The target is a bacterial DUF4326 domain-containing protein.

Target sequence: MTPQRIQRKRTKGWRMPPNTVSVTRPGKWGNPFTGVAAAANFKTWLAGNPVLNIHAGRPPSAEAIRAELAGKNLACWCKVGEPCHGDVLLEVANS

Starting nanobody (VHH), numbered sequentially along the chain: QVQLQESGGGLVQAGGSLRLSCAASGSIKSFLFVDWDRQAPGKQRELVATIFSKGLTIYADSVKGRFTISRDNAKNTVYLQMNSLKPEDTAVYYCNALFTVNGDRLAFYWGQGTQVTVSS

The predicted pose of the binder on its target:
């Protein structure tokens, strides 16, 4: 089964599929950045950036991302196909 | 080292088209993704489009249906085809790439940017 990025819904009756981790705030895997630059900042932060570390703390390593998220679907409020840190996590986790 | 070089920017009238290129050179083994960001004066940098190593593409709502990101693996180049350009697309466009180093570190590289100016 290929892990996918999925959209969490607020609609009545929607529920989290099995083998799925939420990457929304306030959870461990939430994007600490907001606004129109959130997706770009998340990418730069993951690769290491002293300025962004001041604001967000140290990023998780690729090893930590793989250990916790490999093989799992990742759920976020963002529509599928729109910029989302969850797509970045999915790619790193399964690389 | 990795070098990313953007090209294809310029001045174009509203409704026109441009194709940006991001050519990668150096000792890159694999990209996780390549994206295009843009930044207009006085505004925050924003994501425009992403292409992942496995072919998934992502677009900002403001460019969906008008811009297409694509990859030519033989040329080690990623393209951004920009159609139906509007004055609000005026910005410096940056190509960025994320890849793994030695299997467990992430490295992010970006180009110097290419100016796109859309006149009415």

All structures, and all judgements of whether a mutation helps, harms or preserves binding, are computed rather than measured.

## Design 1: G103F

When introduced into the binder's CDR3, G103F has no appreciable effect on predicted binding. The backbone hydrogen bond from position 103 to target Arg66 survives, and the new ring lies against target Glu63 and Arg66. Covering these charged side chains apparently earns little, and the starting design remains the incumbent.

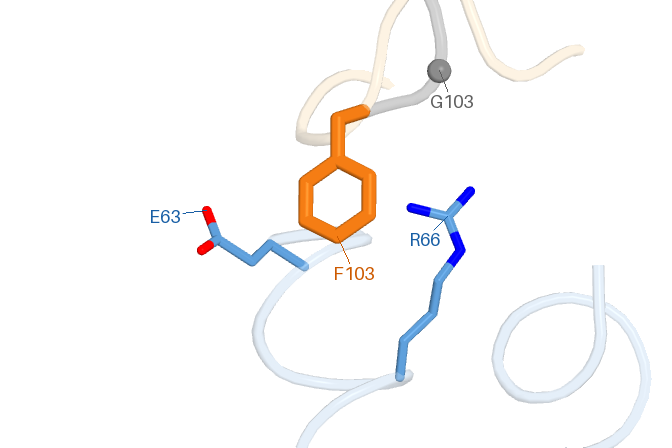
G103F beside target Glu63 and Arg66, with the old side chain in gray, the new one in orange and target residues in blue. Each close-up shows one of several predicted models, with close polar atoms joined by dashes; the text counts only contacts that most of the models share.

## Design 2: L106F

Owing to L106F in CDR3, the complex is predicted to strengthen. Leucine contacts target Leu46, Ala47 and Ala62; phenylalanine keeps these and reaches Ser61, Ile65 and Val92, probably filling this largely nonpolar pocket more completely. Binder Asp104 also gains hydrogen bonds to target Ser61 and the backbone of Ala62 and Glu63, while binder Leu32 leaves target Val92. The mutation is carried forward.

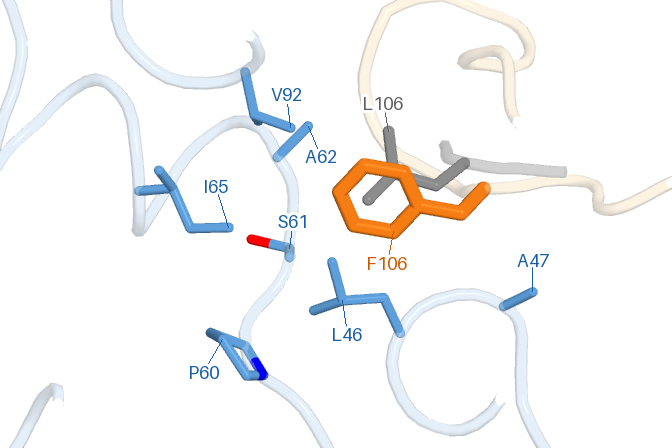
L106F among target Leu46, Ala47, Ala62, Ile65 and Val92.

## Design 3: F99K and F108T

After F99K and F108T, both in CDR3, the computed affinity is higher. Position 99 makes no lasting target contact before or after, and Thr108 rests on target Ala47 as phenylalanine does. The contacts therefore do not explain the gain, and neither mutation can be credited alone. Both enter the incumbent.

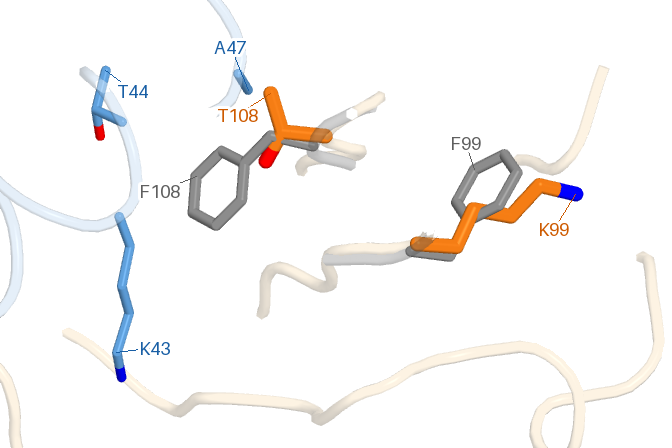
F108T and F99K, shown with target Lys43, Thr44 and Ala47.

## Design 4: D35W and L56R

The variant with D35W and L56R looks, in the model, like a worse binder than the incumbent. In CDR1, tryptophan still touches target Lys43 but gives up the salt bridge made by Asp35. In CDR2, arginine turns a marginal contact with target Asp87 into a salt bridge. The new ion pair may not repay the loss of the old one, although the effects cannot be separated. Neither mutation is kept.

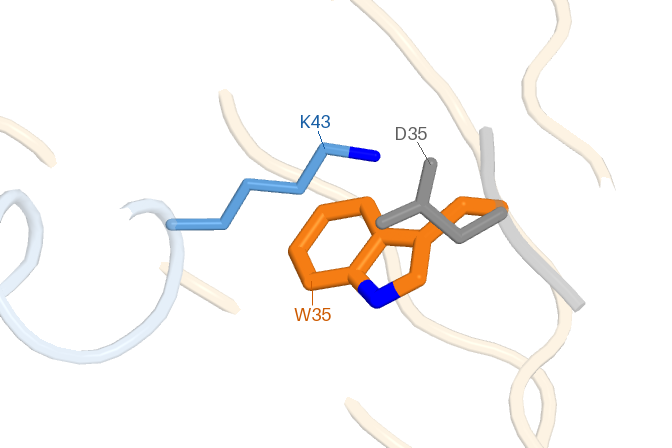
D35W beside target Lys43.

## Design 5: F33T

Under F33T in CDR1, predicted affinity goes up. Phenylalanine contacts target Lys43 and Val88, whereas threonine retains only Lys43. Binder Phe52 takes over the contact with Val88, and binder Glu46 meets target Val36. A small polar residue plausibly suits the lysine while leaving room for Phe52 to settle. This design becomes the incumbent.

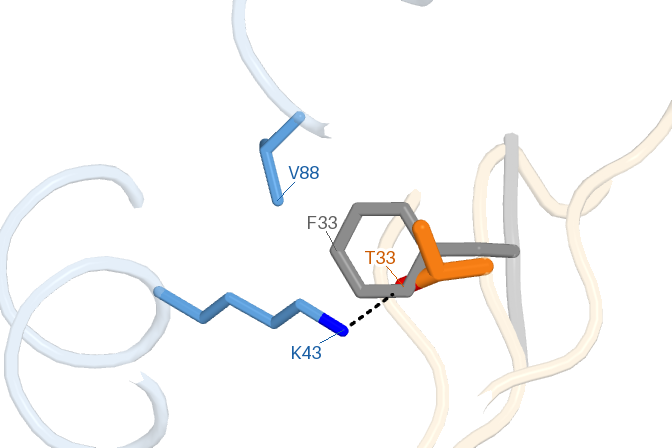
F33T with target Lys43 and Val88.

## Design 6: K54D

Under K54D in CDR2, the modelled affinity of the binder moves downward. Lysine only grazes target Glu91 and Asn94, but aspartate places a negative charge near Glu91, and binder Phe52 loses target Val88. Repulsion is the likely cause, suggesting that charge matters even where contact is light. Lys54 is retained.

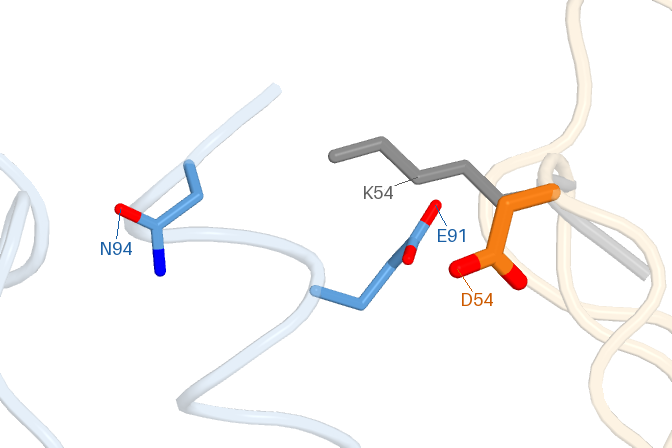
K54D near target Glu91 and Asn94.

## Design 7: S53Y

When introduced into CDR2, S53Y leaves predicted binding about the same. Serine forms a hydrogen bond with target Glu91, which tyrosine merely brushes. That bond thus seems dispensable, or its loss is offset in a way the contacts do not show. The incumbent is unchanged.

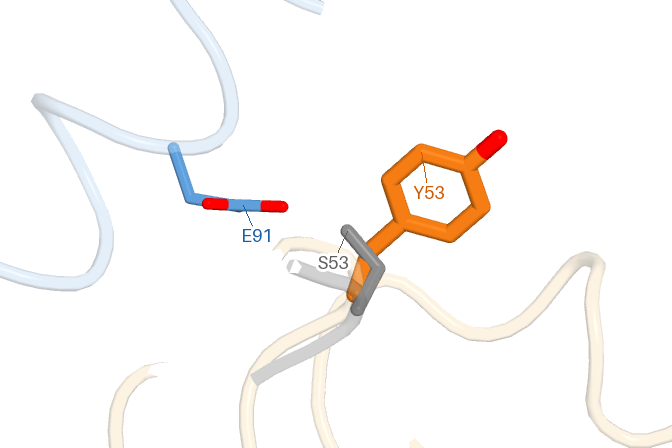
S53Y beside target Glu91.

## Design 8: F106W

Owing to F106W, the modelled complex weakens greatly. Tryptophan preserves the pocket contacts of phenylalanine and adds hydrogen bonding to the backbone of target Leu46 and Pro60. Elsewhere, however, binder Glu46 parts from target Val36, and binder Phe52 from target Val88. The larger ring may fit only by shifting the rest of the binder. Phe106 stays.

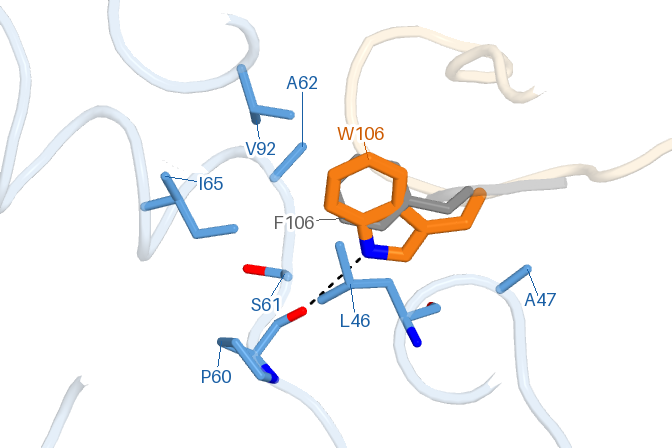
F106W among target Leu46, Ala47, Pro60, Ala62, Ile65 and Val92.

## Design 9: F106E

After F106E, the expected affinity is far lower. The variant cannot be placed reliably on the target, so its contacts are unknown. Replacing the ring with a carboxylate presumably sacrifices packing against target Leu46, Ile65 and Val92, among which a charge would be costly to bury. The mutation is discarded.

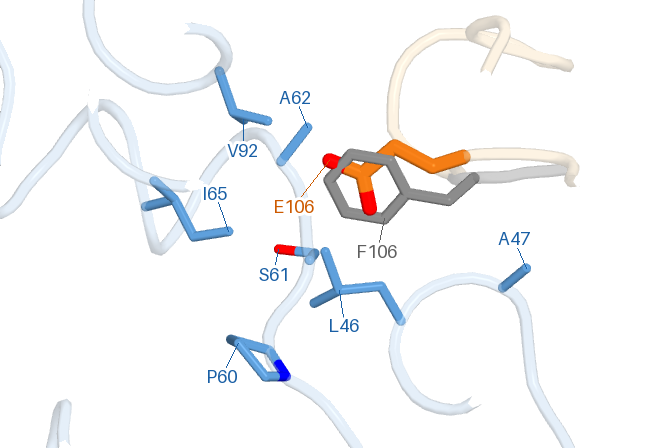
F106E overlaid on the earlier design's pose, with target Leu46, Ala62, Ile65 and Val92.

## Design 10: I58L

The I58L variant is predicted to be a better binder than the incumbent. This CDR2 residue continues to lie along target Gly81, Glu82 and Pro83, and as leucine it also reaches Asp87. Since the size is unchanged, moving the branch point away from the backbone probably improves the fit. Leu58 is carried forward.

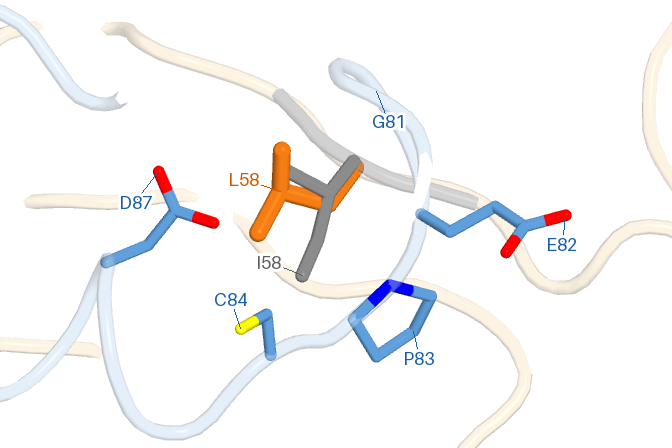
I58L against target Gly81, Glu82, Pro83, Cys84 and Asp87.

## Design 11: L98Y and F106M

Under L98Y and F106M in CDR3, computed affinity goes down sharply. Methionine keeps target Leu46, Ala47 and Ala62 but loses Ser61, Ile65 and Val92. Tyr98 presses on target Lys43, which leucine scarcely reaches, while binder Thr33 and Asp35 lose their packing against that lysine and binder Thr50 loses its hydrogen bond to it. An underfilled pocket and crowding at Lys43 could each contribute. Neither mutation is kept.

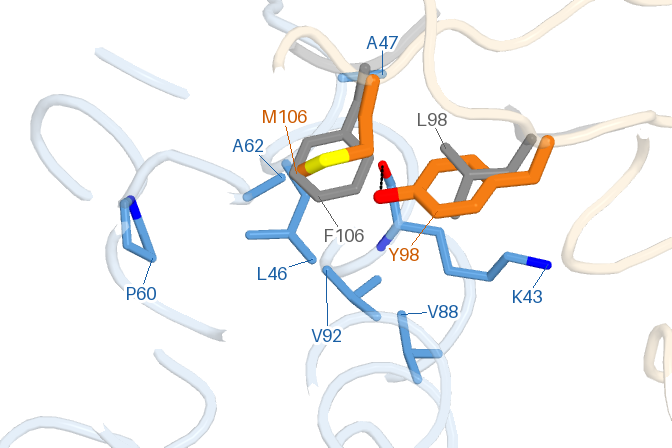
F106M and L98Y with target Lys43, Leu46, Ala47, Ala62, Val88 and Val92.

## Design 12: D35Y and F52M

Under D35Y and F52M, the predicted affinity of the binder moves steeply downward. Tyr35 touches target Lys43 without the salt bridge, and hydrogen bonds from binder Thr33 and Thr50 to the lysine disappear. In CDR2, Met52 retains target Asp87 and Glu91 but not Val88. Disruption of the polar group around Lys43 is a plausible cause, though the methionine may share responsibility. The incumbent stands.

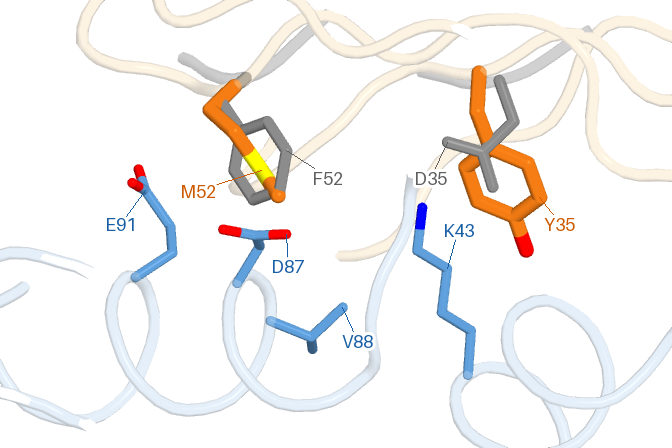
F52M and D35Y with target Lys43, Asp87, Val88 and Glu91.

## Design 13: L58W and D104H

When introduced together, L58W and D104H impair predicted binding. Trp58 trades target Gly81 and Glu82 for Ala39 and Val88 and forms a hydrogen bond with Asp87. In CDR3, His104 removes a like charge near target Glu63 and bonds to that residue, but lacks the hydrogen bonds of aspartate to Ser61 and Ala62. Binder Gln44 also separates from target Val36 and Ala37. Either mutation could account for the decline, and both are dropped.

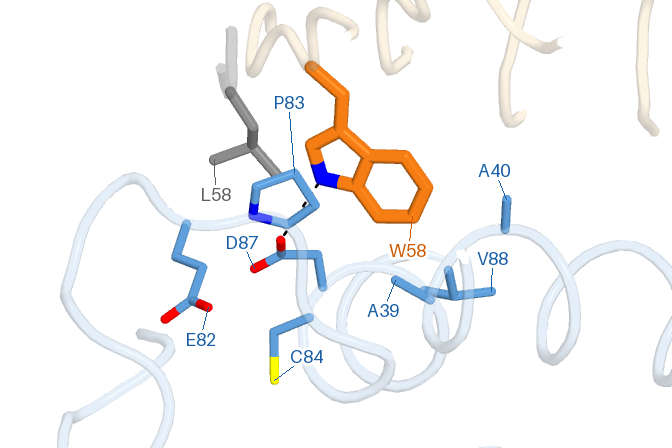
L58W among target Ala39, Glu82, Pro83, Asp87 and Val88.

## Design 14: F106L

Owing to F106L, which restores the starting residue, the complex is expected to weaken. Leucine holds target Leu46, Ala62 and Val92 but releases Ala47, Ser61 and Ile65. Hydrogen bonds from binder Thr50 to target Lys43 and from binder Asp104 to target Ser61 also lapse. The ring appears to steady the interface beyond its own pocket, and Phe106 is retained.

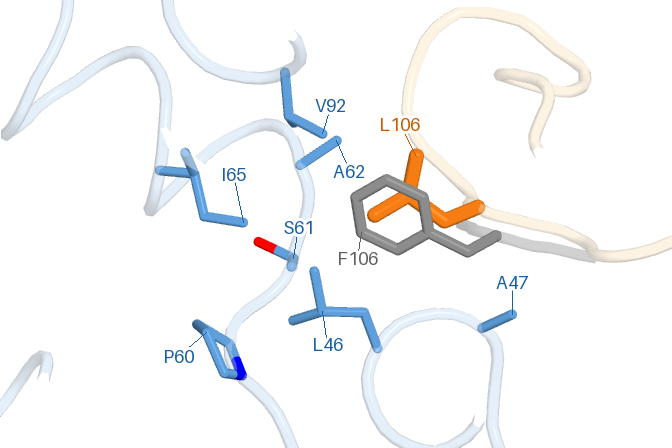
F106L among target Leu46, Ala47, Ser61, Ala62, Ile65 and Val92.

## Design 15: S53N and L98V

After S53N and L98V, the computed affinity is much lower. In the incumbent, Ser53 bonds to target Glu91 and Leu98 lightly touches target Lys43 and Val88; the variant yields no dependable bound structure to explain the loss. The tolerance of tyrosine at position 53 casts some suspicion on L98V, but asparagine may behave differently. Neither mutation is adopted.

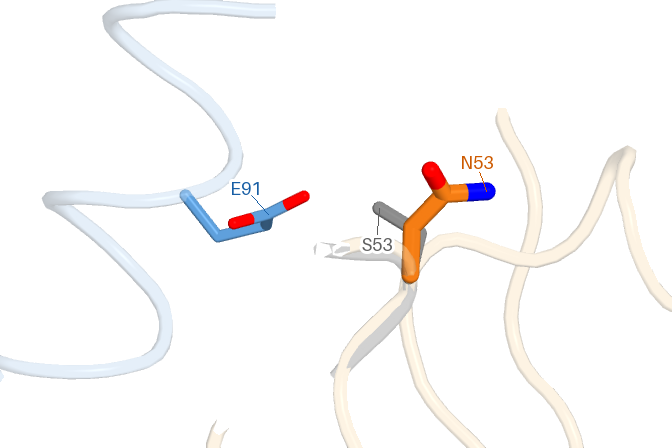
S53N with target Glu91.

## Design 16: D35L

The D35L variant looks, by prediction, like a far worse binder than the incumbent. Leucine is close to aspartate in size but cannot form its salt bridge with target Lys43, and no trustworthy arrangement of the complex emerges. This single mutation isolates position 35 and, consistent with the designs containing tryptophan or tyrosine there, suggests that the negative charge is what matters. Asp35 stays.

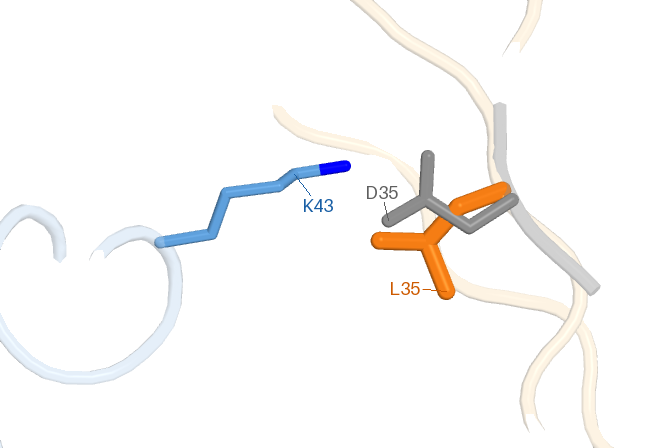
D35L with target Lys43.

## Design 17: F106Y

Under F106Y, modelled affinity goes down markedly. Tyrosine keeps most of the pocket contacts and hydrogen bonds to the backbone of target Pro60 and Ala62, but it loses Ile65, and binder Thr50 no longer bonds to target Lys43. As with tryptophan, new polar contacts seem unable to compensate for a ring that sits less well. The mutation is rejected.

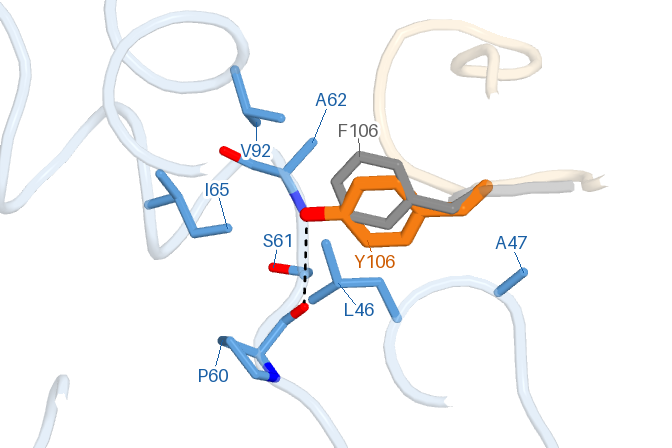
F106Y among target Leu46, Pro60, Ala62, Ile65 and Val92.

## Design 18: L58W and L98Q

Under L58W and L98Q, the expected affinity of the binder moves downward. Trp58 again leaves target Gly81 and Glu82 for Ala39 and Val88, while Gln98 replaces glancing contacts with a hydrogen bond to target Lys43 and packing against Lys43 and Ala47. As in design 13, binder Gln44 loses target Val36 and Ala37, and binder Asp35 its close packing with Lys43. The repetition points toward the bulky tryptophan without isolating it. The incumbent is kept.

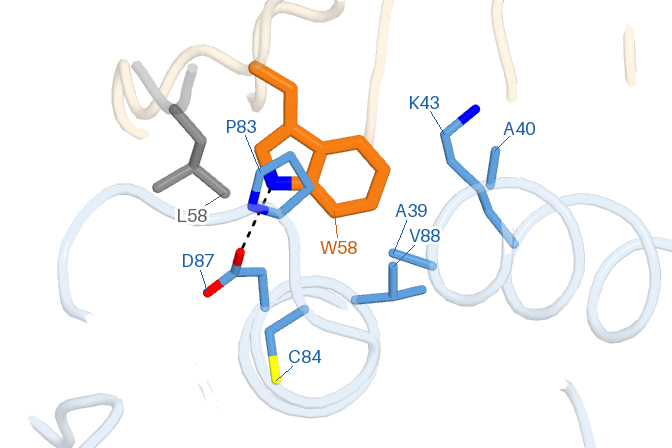
L58W among target Ala39, Lys43, Pro83, Asp87 and Val88.

## Design 19: Y59H

When introduced into CDR2, Y59H has essentially no effect on computed binding. Both residues bond to target Gly81 backbone to backbone, which probably explains why the side chain matters little. Target Lys43 gains a contact with binder Leu47 and loses the hydrogen bond from binder Thr50. Tyr59 remains.

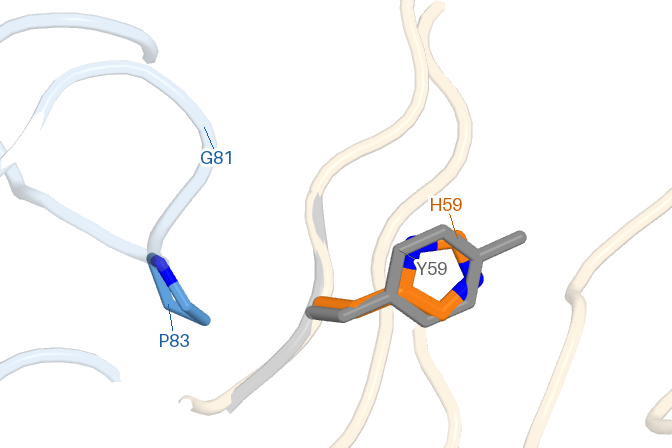
Y59H near target Gly81 and Pro83.

## What the target favors

The best binder by prediction is design 10, which carries F33T, I58L, F99K, L106F and F108T. It is expected to bind far better than the starting nanobody, and its interface is modelled with confidence.

Its sequence: QVQLQESGGGLVQAGGSLRLSCAASGSIKSFLTVDWDRQAPGKQRELVATIFSKGLTLYADSVKGRFTISRDNAKNTVYLQMNSLKPEDTAVYYCNALKTVNGDRFATYWGQGTQVTVSS

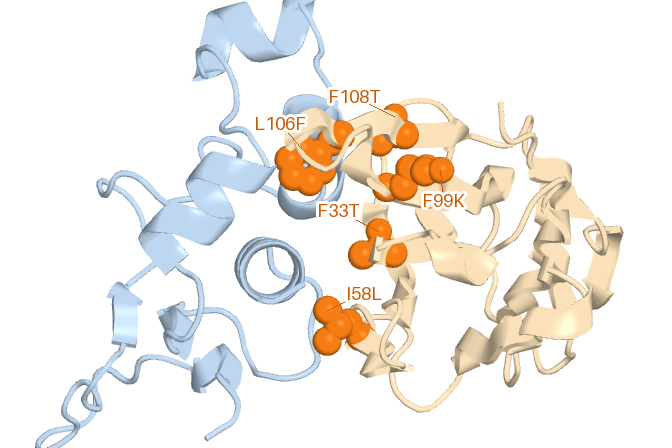
The whole final complex, with the target in pale blue, the binder in pale orange and side chains that differ from the start as orange spheres.

The predictions favor an interface built on a nonpolar anchor and a charged one. The first is binder Phe106, in the pocket lined by target Leu46, Ala47, Ala62, Ile65 and Val92. An unadorned phenyl ring suits it best among the residues tried: leucine appears too small, while tyrosine, tryptophan and glutamate are strongly disfavored. The second is binder Asp35, paired with target Lys43 and supported by the small hydroxyl side chains of binder Thr33 and Thr50. Every design that removes this aspartate fares worse.

Around these anchors, the models favor leucine at binder position 58, against target Gly81 to Pro83 and Asp87. The best design also keeps Phe52 over target Asp87, Val88 and Glu91, Asp104 along target Ser61 to Glu63, and Leu98 near target Lys43, although these binder residues are varied only in paired mutations. Binder positions 53, 59 and 103 each tolerate an aromatic substitution without benefit. The predictions argue against an acid at position 54 near target Glu91, probably against tryptophan at position 58, and against added bulk that gains local hydrogen bonds at the expense of contacts elsewhere.